The target is a probable thioredoxin from Archaeoglobus fulgidus.

Target sequence: MVMMKLFTSPTCPYCPKAEKVVSKVAKEEGVLAINLPVNTDEGLKEALKFGIRGVPALVINDKYLILGVPDEGELRQLIRKLKGGEEYGAS

Starting antibody Fv, numbered sequentially along each chain: VH: QVQLVQSGAEVKKPGASVKVSCKASGYTFTGYLINWVRQAPGQGLEWMGEIMPRLDYTYYDEKFQGRVTMTRDTSISTAYMELSRLRSDDTAVYYCARTPFLVYEPGGYWGQGTTVTVSS VL: DIQMTQSPSFLSASVGDRVTITCRASQSINDYLAWYQQKPEKAPKRLIYKADSLESGVPSRFSGSGSGTEFTLTISSLQPEDFATYYCQQNLGRTATFGQGTKLEIK

This is the structural model for those sequences.
């Protein structure tokens, strides 16, 4: 199972673009995505858990961190690999 | 206006503990991280740890793990840092600082500092 | 922990000079870097956040640049009130480590 957690804030100018990319890839690939605004207790707690201090930021399967707006093509390929049970290279 | 007012200077013997307070005003206390930073005489700044008053969240530098405890009392908008088993090289000025959660937001406010002297 | 190394540790300059202070991270920190100024007997003051963004009220003669592992603070025309110690700080890691500082003195 693949889960995407997108961290955002209400004042973040690039967060709407990240939301569109993540939503599109999640729909295309049939995987879960949730938005975690860091101005909420849940979003803040999750961001602190992963050491996130900047948004947008994307965490996939509680393991893979992407800072900034994800590239749609690269994200799609990563999601497909994870759906196939492959591990993405550590970074 | 945002203000952080720290407790007064302390003189301690080795082996004792010290608890420094940091009273916040002029903002919603629970909405921002409080950092603790110290500076030994003639030395640089040393980050000790942080607390998020809205949550039960703390994180300490490895150097201080096991000797430092950071707490808060939200009813009086006050953060605390307690350092135990004091050594002479813990002699320093201790600062509290409010920082935005997101690193690219402006704003940063510092307390006036609390001098802690550890001597026999 | 991410180590931050500043250079030079000490700098002597005259009013009107252009001054550059460098900070190096032991690993990439993207642009998660701040610059602080500290005058004797005072708390530090943040000048720059996100590598190149000025805090409100900081004079425009201060500028920051860099990303990844190499960062600079530049003072374009040094003023008497700029003699201080300067620190960089990384904010990417869980521990927000400072550089060792650069003391800027009047020549």

All structures here are generated by a model, and every effect on binding is predicted from them rather than measured.

## Step 1: heavy P106E and light N30I

Heavy P106 in CDR-H3, which has no consistent target contact, becomes glutamate, and light N30 in CDR-L1, which grazes target L67, becomes isoleucine. The prediction is essentially unchanged, and the starting design remains the parent.

The glutamate finds no partner, and the isoleucine still only brushes target L67. Packing is lost between heavy V103 and target R53, and between light Y32 and target G54. Both substitutions seem too peripheral to add much.

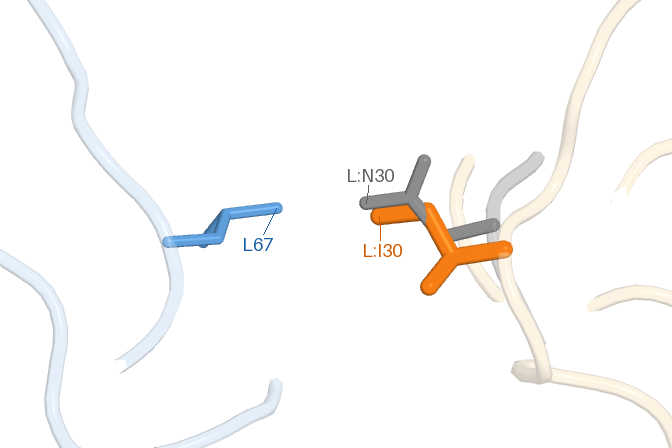
Light N30I beside target L67, with the old side chain in gray, the new one in orange and the target in blue. In every panel, a dashed line is a polar contact in that particular model; the discussion ignores those that don't recur across predictions.

## Step 2: light N30I

Light N30I now comes alone, replacing the polar amide near target L67 with a branched hydrocarbon. The variant finishes level with the parent and is not kept.

Contact with target L67 remains marginal, probably too slight to reward a hydrophobic side chain. Elsewhere, heavy R54 gains packing against target D41, while heavy Y104 loses it with target V55 and light Y32 with target G54.

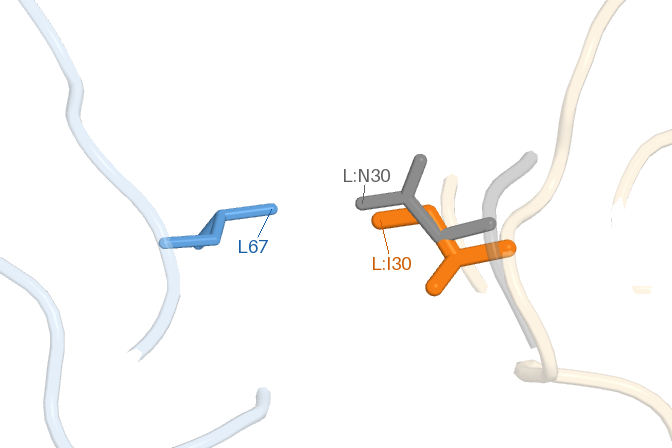
Light N30I with target L67.

## Step 3: heavy Y57F

Heavy Y57 in CDR-H2 rests against target L48 on a helix, and phenylalanine removes its hydroxyl. Predicted binding is about the same, so tyrosine stays.

The ring still lies against target L48, which suggests that this contact needs no hydroxyl. Light Y32 picks up target L67, and heavy L102 loses target V38.

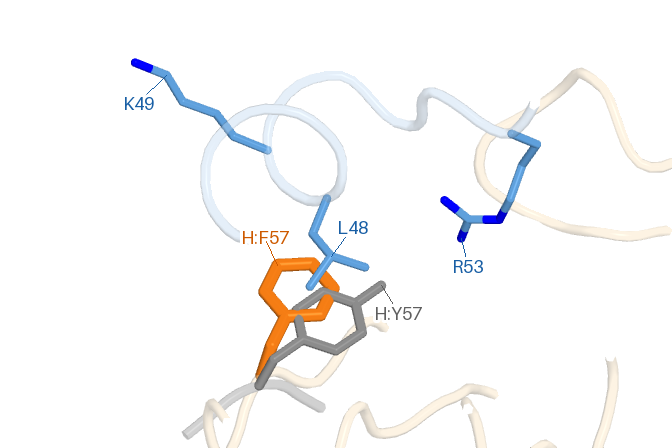
Heavy Y57F with target L48, K49 and R53.

## Step 4: light L92I

Light L92 in CDR-L3 just reaches target L67 on a strand. Isoleucine keeps its size but branches closer to the backbone. The score does not separate the variant from the parent, which is retained.

Light I92 packs more fully against target L67, while heavy Y104 loses its packing with target G54. These small changes may offset each other.

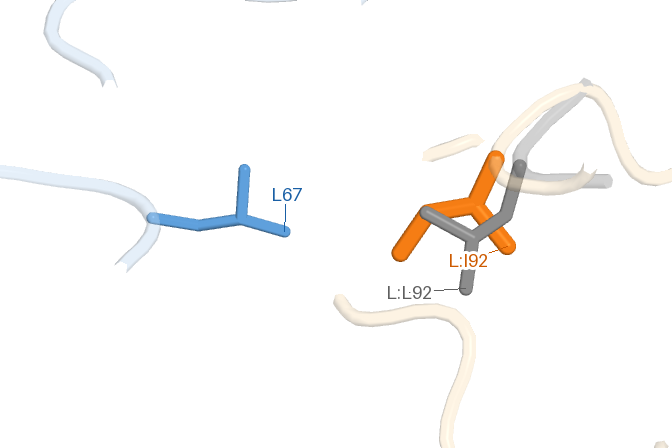
Light L92I next to target L67.

## Step 5: light A96L

Light A96 in CDR-L3 makes no lasting contact with the target, and leucine extends its side chain. The modelled interface improves slightly, and this design becomes the parent.

Light L96 now lies against target R53, the arginine that forms a salt bridge with heavy E50. Light G93 and R94 also gain backbone hydrogen bonds to target R53, while heavy F101 stops packing against it. Arginine has a hydrocarbon stem as well as a charged tip, so it can accept a nonpolar neighbor. The gain plausibly reflects both the leucine's reach and the closer engagement of its loop.

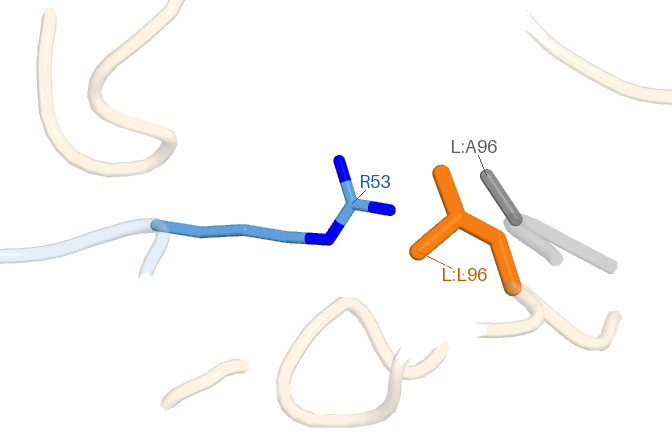
Light A96L with target R53.

## Step 6: light L92I

Light L92I returns in the new parent, where the leucine already packs against target L67. The variant is neither a better nor a poorer predicted binder, and leucine is kept.

Isoleucine holds the same contact. Heavy F101 gains target I52 and light R94 donates a hydrogen bond to the backbone of target L48, but heavy M52 loses target L44. Either isomer appears adequate beside target L67.

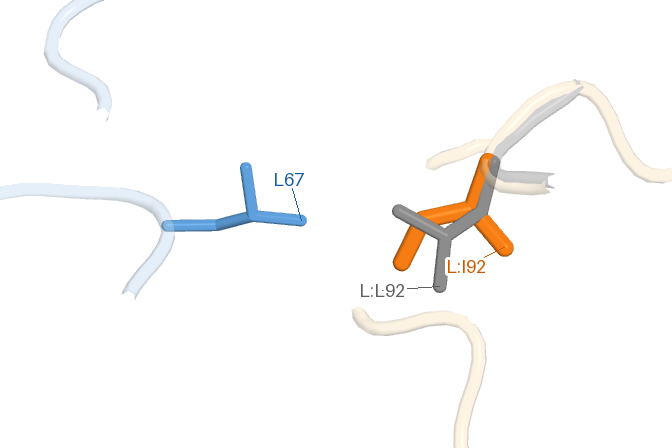
Light L92I beside target L67.

## Step 7: heavy R54K and heavy V103S

Heavy R54 in CDR-H2, which forms a salt bridge with target D41, becomes lysine. Heavy V103 in CDR-H3, which packs against target R53 and shares a backbone-to-backbone hydrogen bond with it, becomes serine. Together they leave the prediction about where it was, and the parent stands.

Lysine preserves the salt bridge and adds packing against target D41. Serine keeps the backbone bond but not the packing. Light R94 gains a bond to the backbone of target L48, while heavy M52 loses target L44, and heavy Y104 loses its packing with target G54 and its bond to target V55. Retaining the polar contact at each substituted site may explain the tolerance.

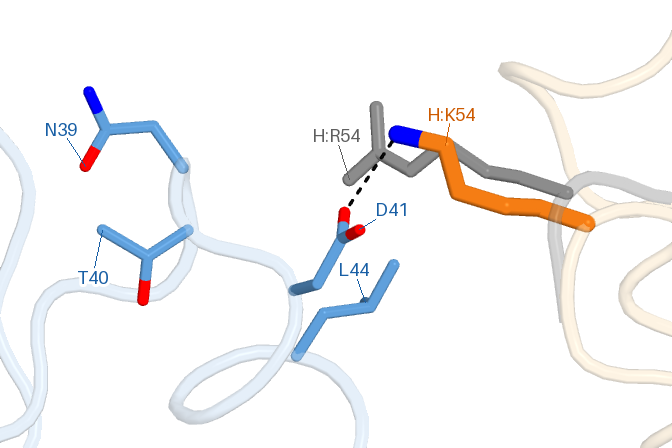
Heavy R54K with target N39, T40, D41 and L44.

## Step 8: heavy R54H

Histidine, shorter and usually neutral, replaces heavy R54, the salt-bridge partner of target D41. Binding is expected to be about as strong as before, and arginine remains.

Heavy H54 makes a hydrogen bond to target D41 instead. Heavy F101 gains target I52, and heavy Y104 loses packing with target V55. Taken with the lysine variant, this suggests that a polar partner suffices here, with or without a full charge.

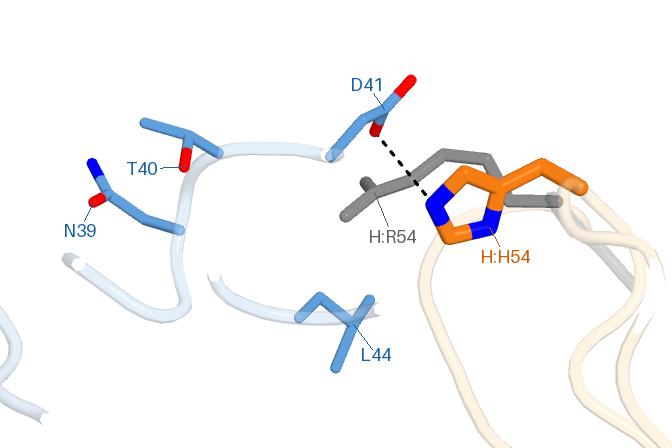
Heavy R54H with target N39, T40, D41 and L44.

## Step 9: light S53T

Light S53 in CDR-L2 has no regular contact with the target, and threonine adds a methyl group. The result is a near tie, so the substitution is dropped.

Threonine does not engage the target either, and no other contacts change. The position is probably too distant for so small a change to matter.

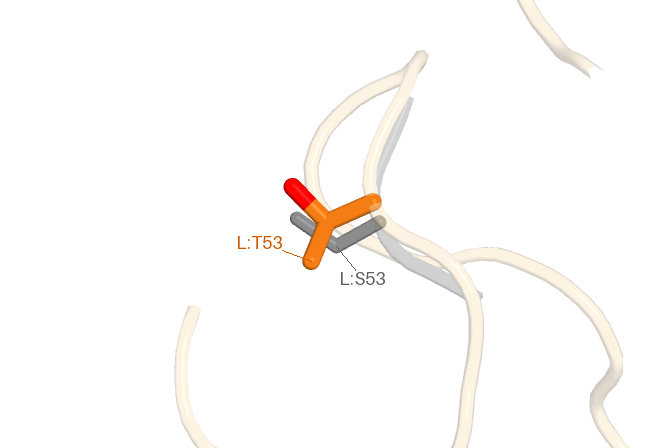
Light S53T, with no target residue near enough to draw.

## Step 10: heavy V103S and light N91I

Serine again replaces heavy V103, which holds target R53 through packing and a backbone bond. Isoleucine replaces light N91 in CDR-L3, which only skims that arginine. The pair comes out slightly ahead in the prediction, and both substitutions pass into the parent.

Heavy S103 keeps both contacts this time, light I91 remains at the fringe of target R53, and light R94 gains a hydrogen bond to the backbone of target L48. The loops may fit a little better around the arginine, but the new bond also appears in steps 6 and 7 without a net gain. Neither substitution is tested alone, so neither can take the credit.

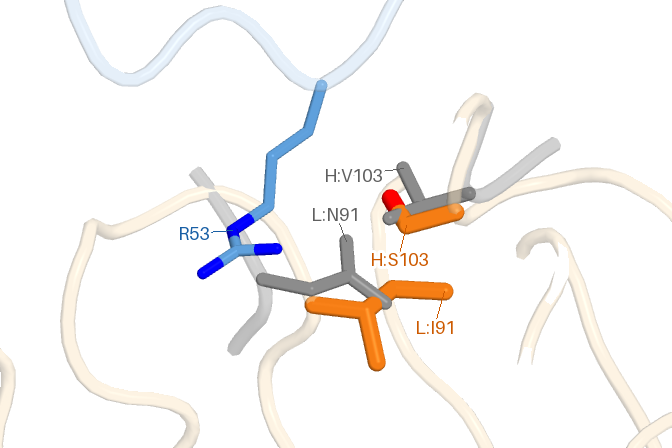
Heavy V103S and light N91I with target R53.

## Step 11: light N30I

Light N30, still in only glancing contact with target L67, is changed to isoleucine in the current parent. The modelled interface is no better or worse overall, and asparagine stays.

The isoleucine now packs against target L67, but light R94 loses its bond to the backbone of target L48 and its packing with target G51. One set of contacts seems to be traded for another.

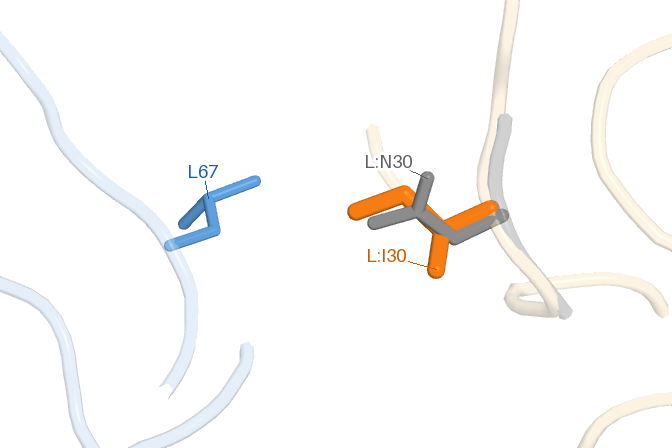
Light N30I alongside target L67.

## Step 12: heavy G108V

Heavy G108 in CDR-H3 has no persistent target contact. Valine adds bulk there and restricts the backbone. The variant is a better predicted binder and becomes the parent.

Valine makes no consistent contact with the target either, and the other contacts are unchanged, so they do not explain the gain. Firmer support for CDR-H3 is one untested possibility.

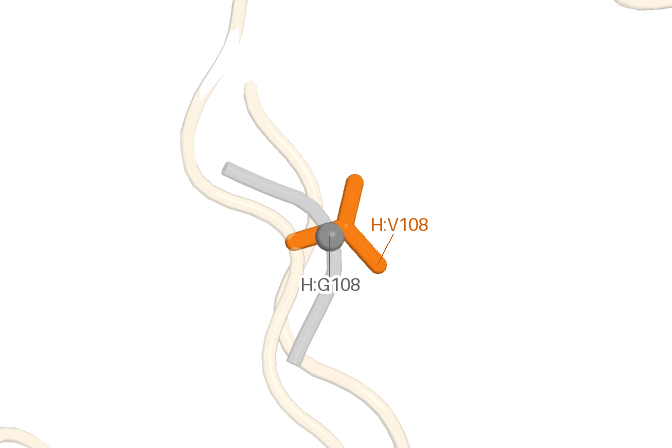
Heavy G108V, with no target residue close enough to show.

## Step 13: light G93T

Light G93 in CDR-L3 makes a backbone hydrogen bond to target R53, and threonine gives it a branched polar side chain. By the score the two designs are comparable, so glycine is retained.

The bond survives, as is reasonable for a main-chain interaction. The salt bridge from heavy R54 to target D41 and the packing of light Y32 against target R53 disappear, with no clear net cost.

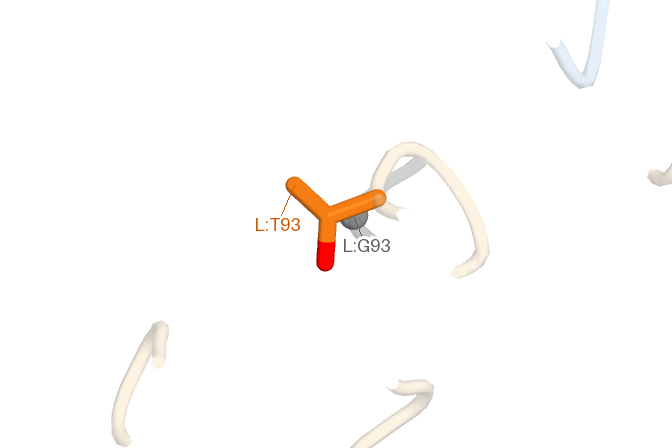
Light G93T, with no target residue within drawing range.

## Step 14: heavy S103P and heavy Y104T

Proline replaces heavy S103, which packs against target R53 and pairs with its backbone. Threonine replaces heavy Y104, which covers target G54 and hydrogen-bonds to the backbone of target V55. The modelled interface deteriorates, and both substitutions are discarded.

Heavy P103 still touches target R53 but loses the backbone bond, consistent with proline's lack of an amide hydrogen. Heavy T104 still meets target G54, but bonds to the backbone of target R53 instead of V55. New packing of heavy L102 with target I52 and R53, and of light Y32 with target L67, does not compensate. The altered hydrogen bonding is a likely cause, though the two substitutions cannot be separated.

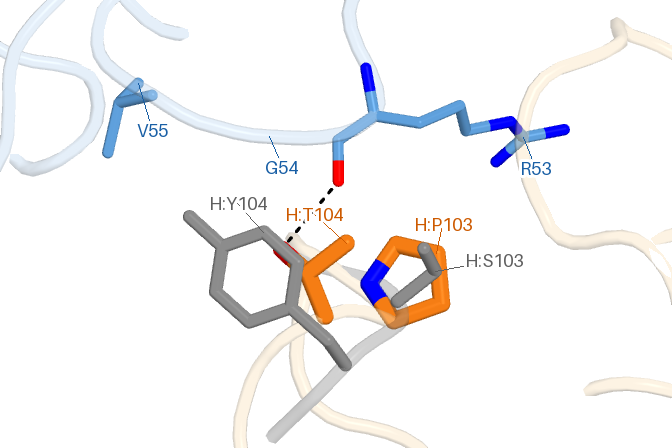
Heavy S103P and Y104T with target R53, G54 and V55.

## Step 15: light Y32H

Light Y32 in CDR-L1 lies across target R53 and G54, and histidine offers a smaller, more polar ring. This variant is expected to be a weaker binder, so the parent keeps tyrosine.

Light H32 makes no sustained target contact, and the salt bridge between heavy R54 and target D41 is also lost. Step 13 tolerates losing both that bridge and the packing of light Y32 against target R53, so complete disengagement of the ring is the likelier explanation.

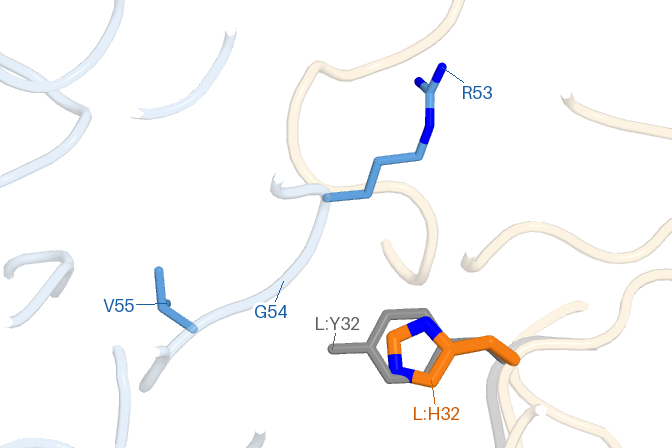
Light Y32H with target R53, G54 and V55.

## The resulting design

The best design is the parent established in step 12, carrying heavy V103S and G108V with light N91I and A96L. It comes out far ahead of the starting design in the prediction, and its interface is modelled with confidence.

Final sequence: VH: QVQLVQSGAEVKKPGASVKVSCKASGYTFTGYLINWVRQAPGQGLEWMGEIMPRLDYTYYDEKFQGRVTMTRDTSISTAYMELSRLRSDDTAVYYCARTPFLSYEPGVYWGQGTTVTVSS VL: DIQMTQSPSFLSASVGDRVTITCRASQSINDYLAWYQQKPEKAPKRLIYKADSLESGVPSRFSGSGSGTEFTLTISSLQPEDFATYYCQQILGRTLTFGQGTKLEIK

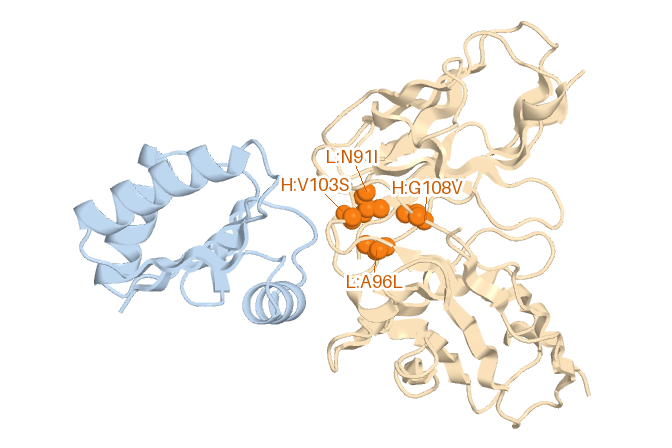
The final complex, with the target in pale blue, the binder in pale orange and the side chains that differ from the start as orange spheres.

## What this target wants

The predictions favor a binder that surrounds target R53 and follows its loop through G54 and V55. Heavy E50 supplies the negative charge, light L96 an aliphatic surface and light Y32 a large aromatic ring. Heavy S103 and light G93 and R94 make backbone hydrogen bonds to the arginine. Heavy Y104 bonds to the backbone of target V55, and light R94 to that of target L48 and K49.

The neighboring nonpolar patch is matched by hydrophobic side chains. Heavy F101 covers target V38, L44, A47 and L48, flanked by heavy M52, L55, Y57 and L102. The edges look permissive: heavy 57 accepts tyrosine or phenylalanine, heavy 54 a positive or hydrogen-bonding partner for target D41, and light 92 leucine or isoleucine. Extra packing against target L67 brings no net predicted gain.

The predictions also favor valine over glycine at heavy 108, despite its lack of steady contact, and heavy S103 with light I91 as a pair. They disfavor shrinking light Y32 to histidine and combining proline at heavy 103 with threonine at heavy 104, both of which disturb contacts along the target R53 to V55 loop.